# Reshaping a minibinder's interface with a protein tyrosine phosphatase

The target was a protein tyrosine phosphatase.

Target sequence: MIPPMNFGWVIPDELAGSMGPAGFQDLYFLYEQGVRAVIRMEERTIAADSGNMVDLVDMYEPVTDFTPPNLEQTHRMVEFIDRQIQDERPVVVSCYAGIGRTGTVLACYLVHRGDTPPDAINRVRELRPGSIQTPEQEAAVFQYARSLNQPEG

Starting binder sequence: MRKYTKEDYEKAKELRRLIKRSFKKYKKYYRLAMYHKRRGRKRLFRKYKRLAKKYARRTLAEIMKLLKLFPDLVDAETQRRSRELERLYLKLNQ

Structure prediction before any mutation:
Amino acid sequence: MIPPMNFGWVIPDELAGSMGPAGFQDLYFLYEQGVRAVIRMEERTIAADSGNMVDLVDMYEPVTDFTPPNLEQTHRMVEFIDRQIQDERPVVVSCYAGIGRTGTVLACYLVHRGDTPPDAINRVRELRPGSIQTPEQEAAVFQYARSLNQPEG
Amino acid sequence: MRKYTKEDYEKAKELRRLIKRSFKKYKKYYRLAMYHKRRGRKRLFRKYKRLAKKYARRTLAEIMKLLKLFPDLVDAETQRRSRELERLYLKLNQ
């Protein structure tokens, strides 16, 4: 059997990647895996807190397929992940296939935790084959790392 | 080609029966909730909304159990019920 939603942990019991939830079955599945918060970058998805059917926190940051999130979106998503993990709410990052946009954000979070961009990218690709699908997505991980060292102004 | 035992087929049949029964209760309480909502009976609406929500969650859990244990034995009717459950549940919570 193939795992539903292409689901997989990048940091056990803290951070995962998946396809975006399309309905209540997907939300229930994520909850059963231990997920408590969902980032959605894909437009055609159901909000994780829809009707309060499943007790999940929802964050929606739309990102066009095959493109990276912009730097502001990336910071917001990384901060959200960090806050949810702090509150003992494991997070899944999701997009359409759960590899391109999702992989980019997962790698950025690993950079936030201290990895270099090449190490973060390699780790995400090892755990989630095919992750980070475009040169622009890969470059966004390096851009995120640089932003952590750049004072605004 | 199939990897199910006779006992597995019997368990799947029982799960489909339970799904049908809980789904019928869901629709019963959904209809009662909407009936009282249209008549401005807030307390009765909330009562039957709560019951409808209970059986919607039960039905979803049973469907997910069938999908997990016997994915190749999920029938088309179960899939239709899952979609209808979702559609009506979202209306109920508007």
């Amino acid at each position: 059997m193939i795992p539903p939603m292409n689901f997989g942990w990048v940091i056990p019991d803290e951070l995962a990647g998946s396809m975006g939830p399309a309905g209540f079955q997907d939300l229930y599945f994520l909850y059963e895996q231990g997920v408590r918060a969902v980032i959605r970058m894909e437009e055609r998805t159901i909000a994780a807190d829809s009707g309060n059917m499943v007790d999940l926190v929802d964050m929606y940051e739309p990102v066009t397929d095959f493109t990276p999130p912009n730097l502001e979106q990336t910071h917001r998503m990384v901060e959200f992940i960090d806050r949810q993990i702090q509150d003992e709410r494991p997070v899944v990052v999701s997009c359409y296939a759960g590899i391109g946009r999702t992989g980019t954000v997962l790698a950025c979070y690993l950079v936030h935790r201290g990895d270099t961009p090449p190490d973060a990218i390699n780790r995400v690709r090892e755990l989630r084959p095919g992750s980070i699908q475009t040169p622009e997505q890969e470059a966004a991980v390096f851009q995120y790392a640089r932003s952590l060292n750049q004072p605004e102004g | 080609m199939r990897k199910y035992t006779k006992e597995d087929y019997e368990k799947a049949k029982e799960l489909r029966r339970l799904i049908k029964r809980s789904f019928k209760k869901y629709k019963k309480y959904y209809r009662l909730a909407m009936y009282h909502k249209r008549r401005g009976r807030k307390r009765l609406f909330r009562k039957y909304k709560r019951l409808a929500k209970k059986y919607a969650r039960r039905t979803l859990a049973e469907i997910m159990k069938l999908l997990k244990l016997f994915p190749d034995l999920v029938d088309a009717e179960t899939q239709r019920r899952s979609r209808e459950l979702e559609r009506l549940y979202l209306k109920l919570n508007q």

Every structure and binding outcome here was predicted by computation, and none was measured.

## The binder's second and third helices

Step 1 made two replacements in the binder, L32K in helix 1 and Y89W in helix 3, and predicted binding was stronger. Position 32 had no lasting contact with the target in either form. Like the tyrosine before it, W89 lay against the target's F24, G51 and M53 and hydrogen-bonded to the G51 backbone, so the larger ring may simply have covered that surface better. Elsewhere, binder K53 gained a hydrogen bond to the target's N52 backbone, binder A56 reached target M53, and binder M64 reached target F29, while binder N93 drew away from G51. Both replacements were kept, though their effects could not be separated.

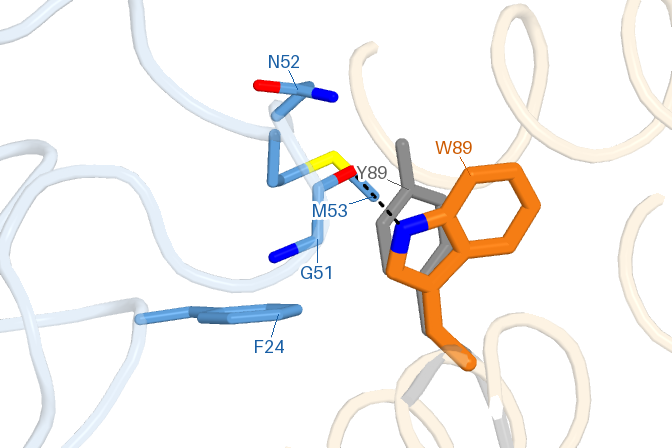
Y89W, with the old side chain in gray, the new one in orange, and target residues F24, G51, N52 and M53 in blue. These views use one predicted model apiece and draw its polar contacts as dashes; the text goes by what most predictions agree on, which may be fewer bonds.

Step 2 brought R57Q and M64A in helix 2 and L85E in helix 3. Predicted affinity rose, and all three were carried forward. Notice that each gave something up. Q57 still touched the target's M53 and bonded to its backbone, but lost the arginine's salt bridge to target D55. A64 retained Y28 from the methionine's contacts with target Q25, Y28 and F29, and E85 only grazed the F24 that leucine had rested on. Meanwhile the target's Q25 traded its hydrogen bond with binder S82 for one involving the backbone at binder L60, and met I63 as well. Perhaps the reduced bulk let helix 2 settle more snugly.

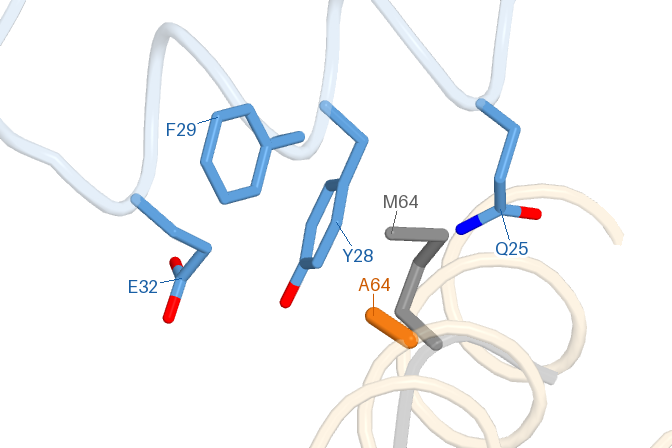
M64A beside target residues Q25, Y28, F29 and E32.

In step 3, the single replacement Q79E in helix 3 strengthened predicted binding and joined the best design so far. Neither side chain held a consistent contact with the target, so the contacts did not explain the gain. The added negative charge might have helped this lysine- and arginine-rich binder indirectly.

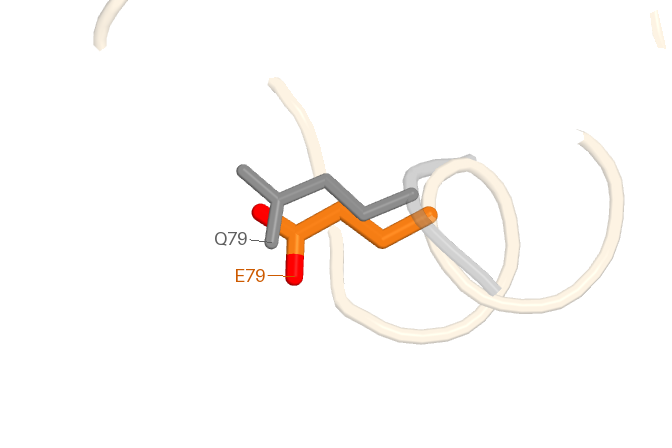
Q79E, with no target residue near enough to be drawn.

## Around the target's F24, Q25 and Y28

Step 4 paired L60I in helix 2 with E86M in helix 3, and predicted affinity fell sharply. L60 had touched the target's F24, Q25, Y28 and M53. Isoleucine, which branches closer to the backbone, lost Q25 and the hydrogen bond with it. E86 had lain against target G23 and F24 and bonded to the F24 backbone, whereas methionine touched F24 and I46 without that bond. Binder S82 regained its bond to Q25 and binder R2 met target M1, evidently without making up the loss. The pair was dropped.

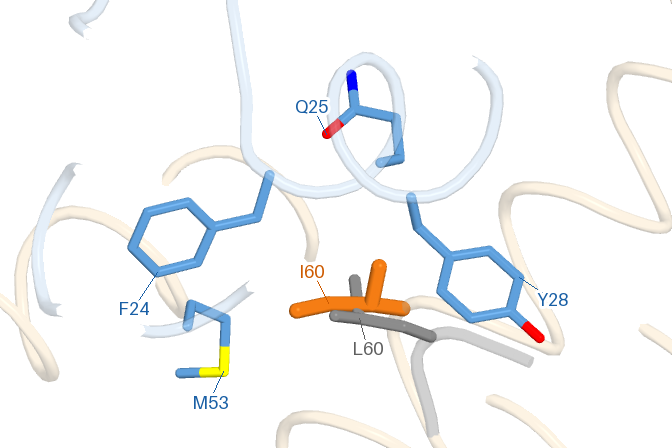
L60I among target residues F24, Q25, Y28 and M53.

With R2K, L60W and A61V together in step 5, predicted binding was much weaker. The variant could not be placed reliably on the target, so only the old contacts offered clues. Binder R2, in a loop, had no regular partner, but L60 and A61 both met the target's Y28. Enlarging these neighbors together may have overcrowded the face of helix 2.

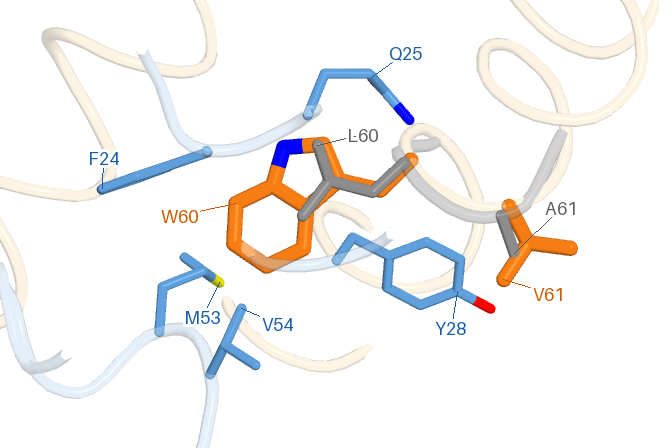
L60W and A61V laid onto the earlier design's pose, near target F24, Q25, Y28 and M53.

Step 6 combined R2K with S82F in helix 3, and predicted affinity dropped steeply, leaving no trustworthy model of the complex. The binder's S82 had only brushed the target's Q25. A phenyl ring might not have fitted beside that polar side chain, although S82F was not tested alone.

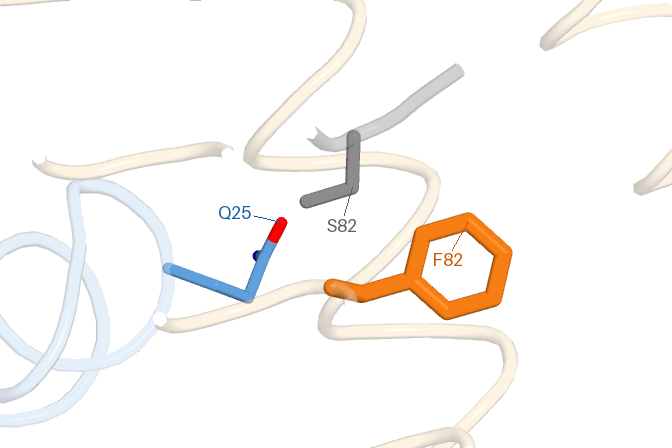
S82F laid onto the earlier design's pose, next to target Q25.

Step 7 put phenylalanine at two binder positions, through L60F and W89F. Predicted binding weakened greatly, and the binder's placement became uncertain. Think about what each replacement asked for. One set a rigid ring where leucine had fitted among the target's F24, Q25, Y28 and M53, and the other removed the ring NH that could bond to the target's G51 backbone. Either could have been costly.

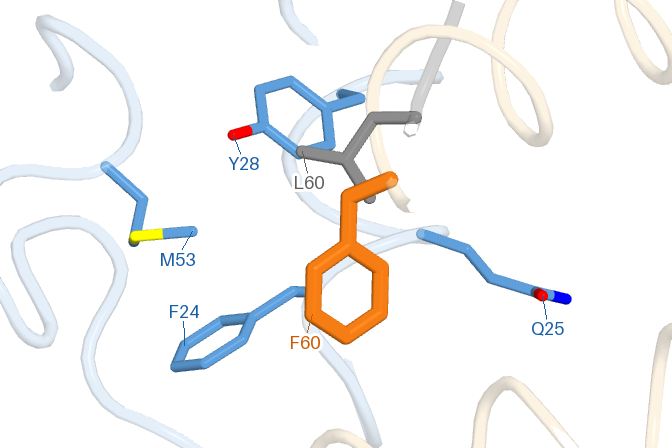
L60F with target residues F24, Q25, Y28 and M53.

## Helix 2 opposite the target's Y28

Step 8 tried A64R by itself, and predicted affinity fell a long way. The binder's alanine had rested against the ring of target Y28, and with arginine no dependable bound arrangement emerged. Length alone was an incomplete explanation, since methionine had occupied this position earlier. More likely, a long side chain ending in a bulky charged group was hard to accommodate against this partly aromatic surface.

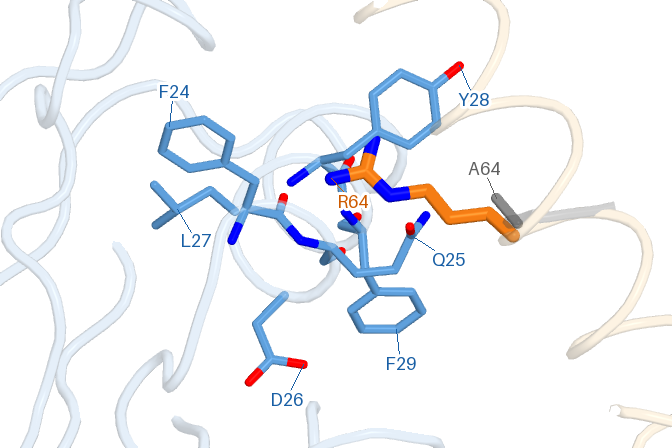
A64R laid onto the earlier design's pose, among target residues including Q25, Y28 and F29.

A64P, alone in step 9, made predicted binding far weaker and left the complex unresolved. Proline is compact, but it lacks the backbone NH that a helix needs for its internal hydrogen bonds. It probably distorted helix 2 just where the binder's L60, A61 and A64 met the target's Y28.

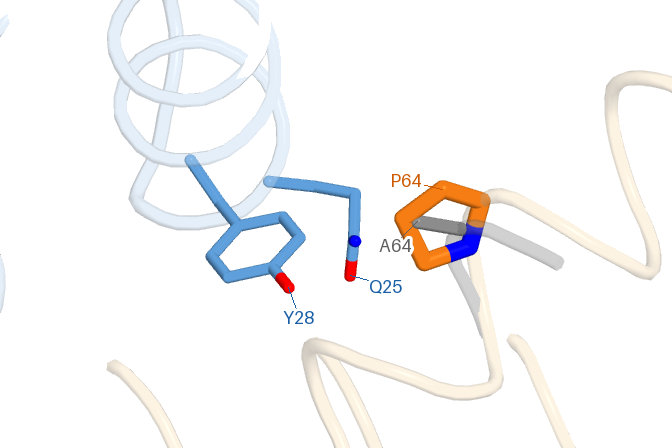
A64P laid onto the earlier design's pose, facing target Q25 and Y28.

For step 10, the replacements were A64M and W89F, and the result was a large fall in predicted affinity. The binder's restored methionine touched target Q25 as well as Y28. F89 kept the tryptophan's contacts with target F24, G51 and M53, but could not hydrogen-bond to G51. Binder K53 and A56 lost their hold on the target's N52–M53 stretch, while binder S82 bonded to Q25 and binder N93 touched G51 again. This resembled a retreat toward the starting arrangement, with the bond at position 89 missing too, and neither replacement was kept.

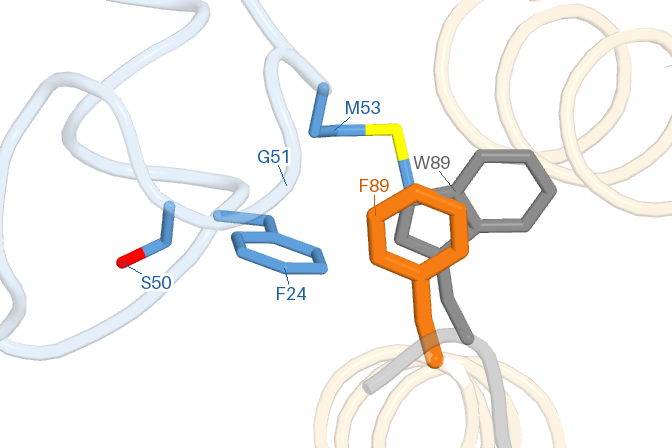
W89F beside target residues F24, S50, G51 and M53.

## The target's G23 to Q25 and the edges of the site

Step 11 introduced I63R and L67G in helix 2, along with E86V in helix 3. Predicted binding was far weaker, with no convincing placement on the target. The binder's I63 had leaned on target Q25, L67 had skimmed it, and E86 had bonded to the target's F24 backbone. Arginine added charge, glycine tends to loosen helices, and valine's side chain cannot hydrogen-bond, so any of them could have contributed.

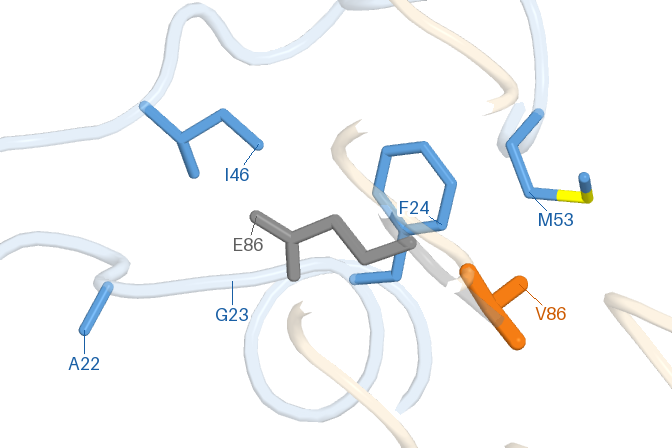
E86V laid onto the earlier design's pose, near target A22, G23, F24 and I46.

A61V and E86F followed in step 12, where predicted affinity again fell heavily. No reliable complex was available to inspect. Valine added a branch where the binder's alanine had met target Y28, and phenylalanine removed the carboxylate beside the target's F24 backbone. An exposed backbone NH generally needs an acceptor, which a hydrocarbon ring supplies poorly.

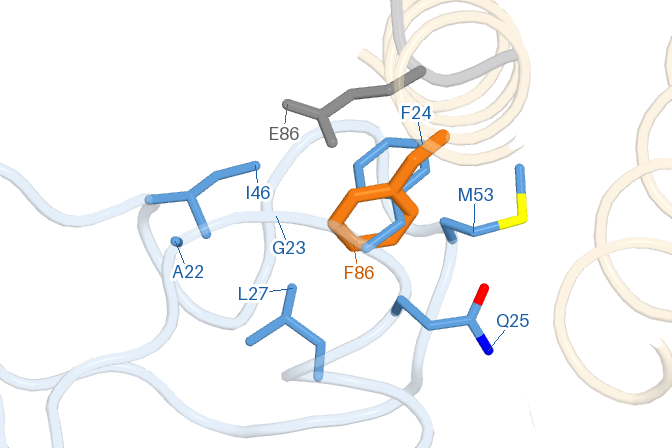
E86F laid onto the earlier design's pose, with nearby target residues including G23, F24, Q25 and I46.

In step 13, S82D and N93A, both in helix 3, weakened predicted binding by a wide margin and left the binding geometry in doubt. The original residues had made only glancing contact, S82 with target Q25 and N93 with target G51. Contacts that faint did not account for so large a loss.

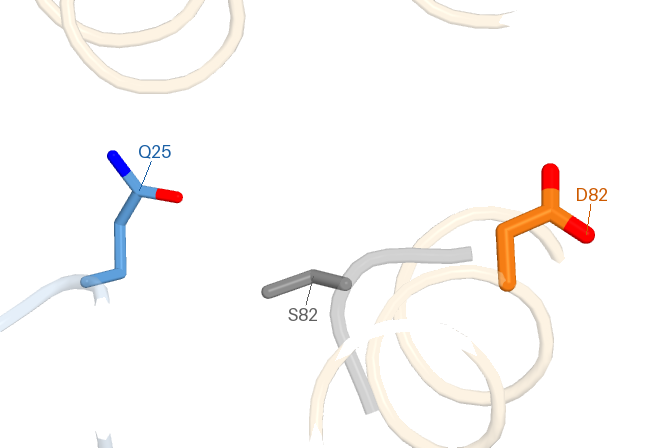
S82D laid onto the earlier design's pose, beside target Q25.

Step 14 joined R2K to E86D, and predicted affinity rose. Binder position 2 remained without a stable partner. D86 preserved the glutamate's contacts with target G23 and F24, including the hydrogen bond to the F24 backbone, although binder L90 lost touch with target S50. Aspartate offers the same carboxylate on a shorter, less flexible arm, which may have been easier to hold in place. That fitted the contacts without isolating the cause, and both replacements entered the best design so far.

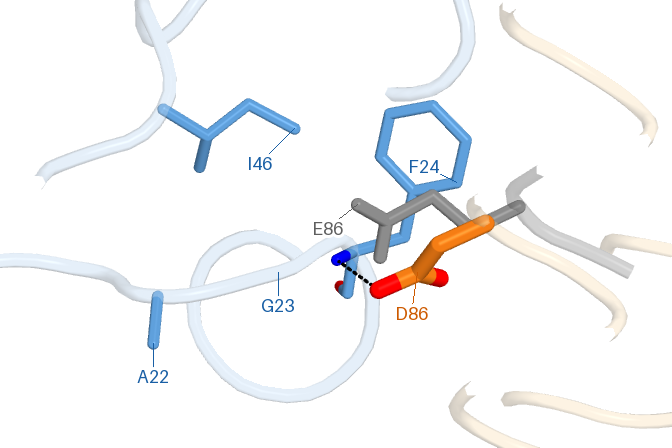
E86D beside target residues A22, G23, F24 and I46.

Step 15 trimmed two binder side chains with L60A and S82A. Predicted binding became much weaker, and no clear bound position was found. Alanine could hardly have filled leucine's space among the target's F24, Q25, Y28 and M53. That seemed the likelier cause, since S82 had scarcely reached Q25, though the two were changed together.

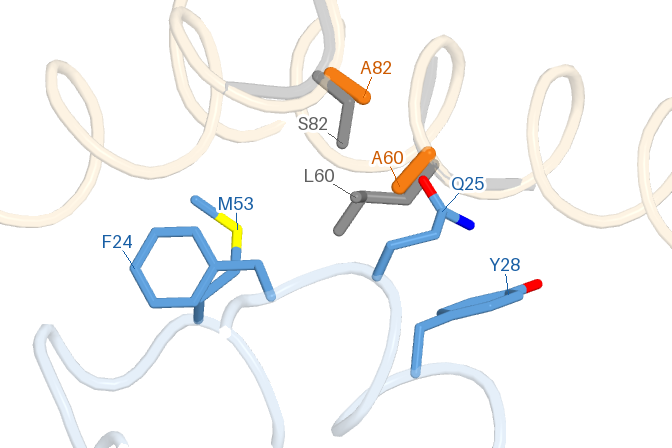
L60A and S82A laid onto the earlier design's pose, near target F24, Q25, Y28 and M53.

## Helix 3 along the target's F24 backbone

A64V and D86W made up step 16, and predicted affinity plunged. With the complex too uncertain to read, any explanation rested on the earlier contacts. Valine, which suits helices less well than alanine, replaced the methyl facing target Y28. Tryptophan put a large ring where a small acceptor had met the target's F24 backbone.

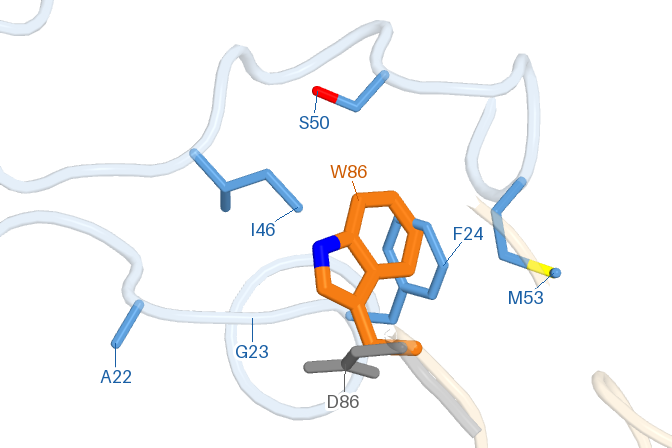
D86W laid onto the earlier design's pose, among target residues including G23, F24, I46 and M53.

Step 17 tested I63T, S82T and D86H, and predicted binding was substantially weaker. Both binder threonines touched the target's Q25, as did binder L67. However, H86 lay against target F24 and I46, giving up the aspartate's G23 contact and its backbone hydrogen bond, and binder L90 came away from F24. Recall that M86 had shown the same pattern in step 4. Extra contact with I46 or Q25 apparently did not compensate.

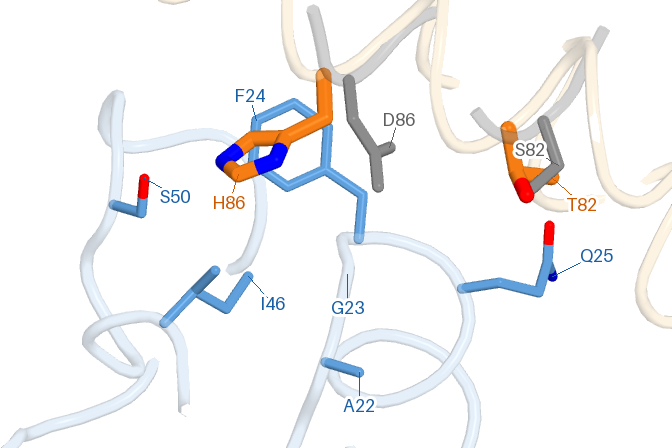
D86H and S82T with surrounding target residues, including G23, F24, Q25 and I46.

In step 18, K53T and I63V in helix 2 came with D86N in helix 3. Predicted affinity fell markedly, and the variant had no credible docking arrangement. Threonine lacked the reach of the lysine that had bonded to the target's N52 backbone and touched target M53, and valine offered less surface to target Q25. Asparagine kept aspartate's size but lost its charge, possibly loosening the bond to the F24 backbone. The blame could not be divided among them.

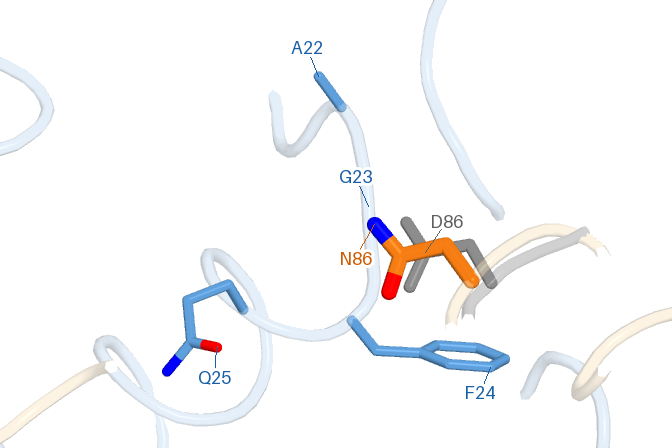
D86N laid onto the earlier design's pose, near target A22, G23, F24 and Q25.

## What this target wants from a binder

The best design overall came from step 14 and carried R2K, L32K, R57Q, M64A, Q79E, L85E, E86D and Y89W. Its predicted binding was far stronger than the starting design's, and its interface was modelled with confidence.

Final binder sequence: MKKYTKEDYEKAKELRRLIKRSFKKYKKYYRKAMYHKRRGRKRLFRKYKRLAKKYAQRTLAEIAKLLKLFPDLVDAETERRSREEDRLWLKLNQ

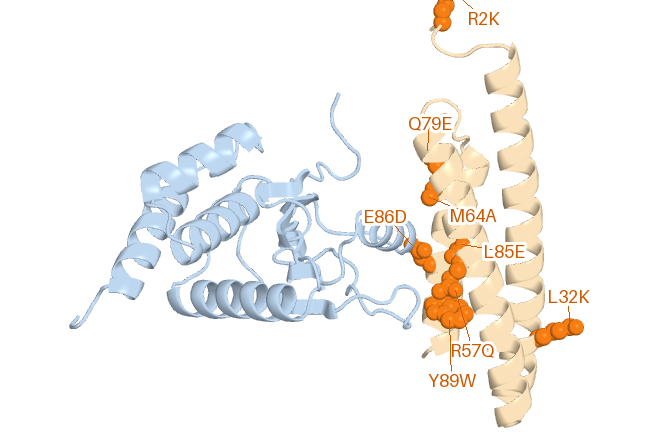
The whole final complex, with the target in pale blue, the binder in pale orange, and side chains that differ from the start as orange spheres.

So what did the predictions favor? They favored a close nonpolar fit over the target's F24, Y28 and M53, edged by hydrogen bonds to its backbone. On the binder's helix 2, that meant leucine at 60, alanines at 56, 61 and 64, and isoleucine at 63 against target Q25. The long polar side chains of binder K53 and Q57 reached the backbone of target N52 and M53.

On helix 3, the predictions favored a carboxylate at 86 for the target's F24 backbone, with aspartate in the best design. At 89 they favored an aromatic ring able to donate a hydrogen bond to target G51, here tryptophan, with binder L90 alongside covering F24. Glutamate at 79 helped without any lasting contact.

The clearest things to avoid were arginine and proline at 64, each tested alone. Variants that replaced L60 or S82, enlarged A61, changed I63, put phenylalanine at 89 or removed the acid at 86 all had much weaker predicted binding too, although those warnings came from combined replacements and were less certain individually.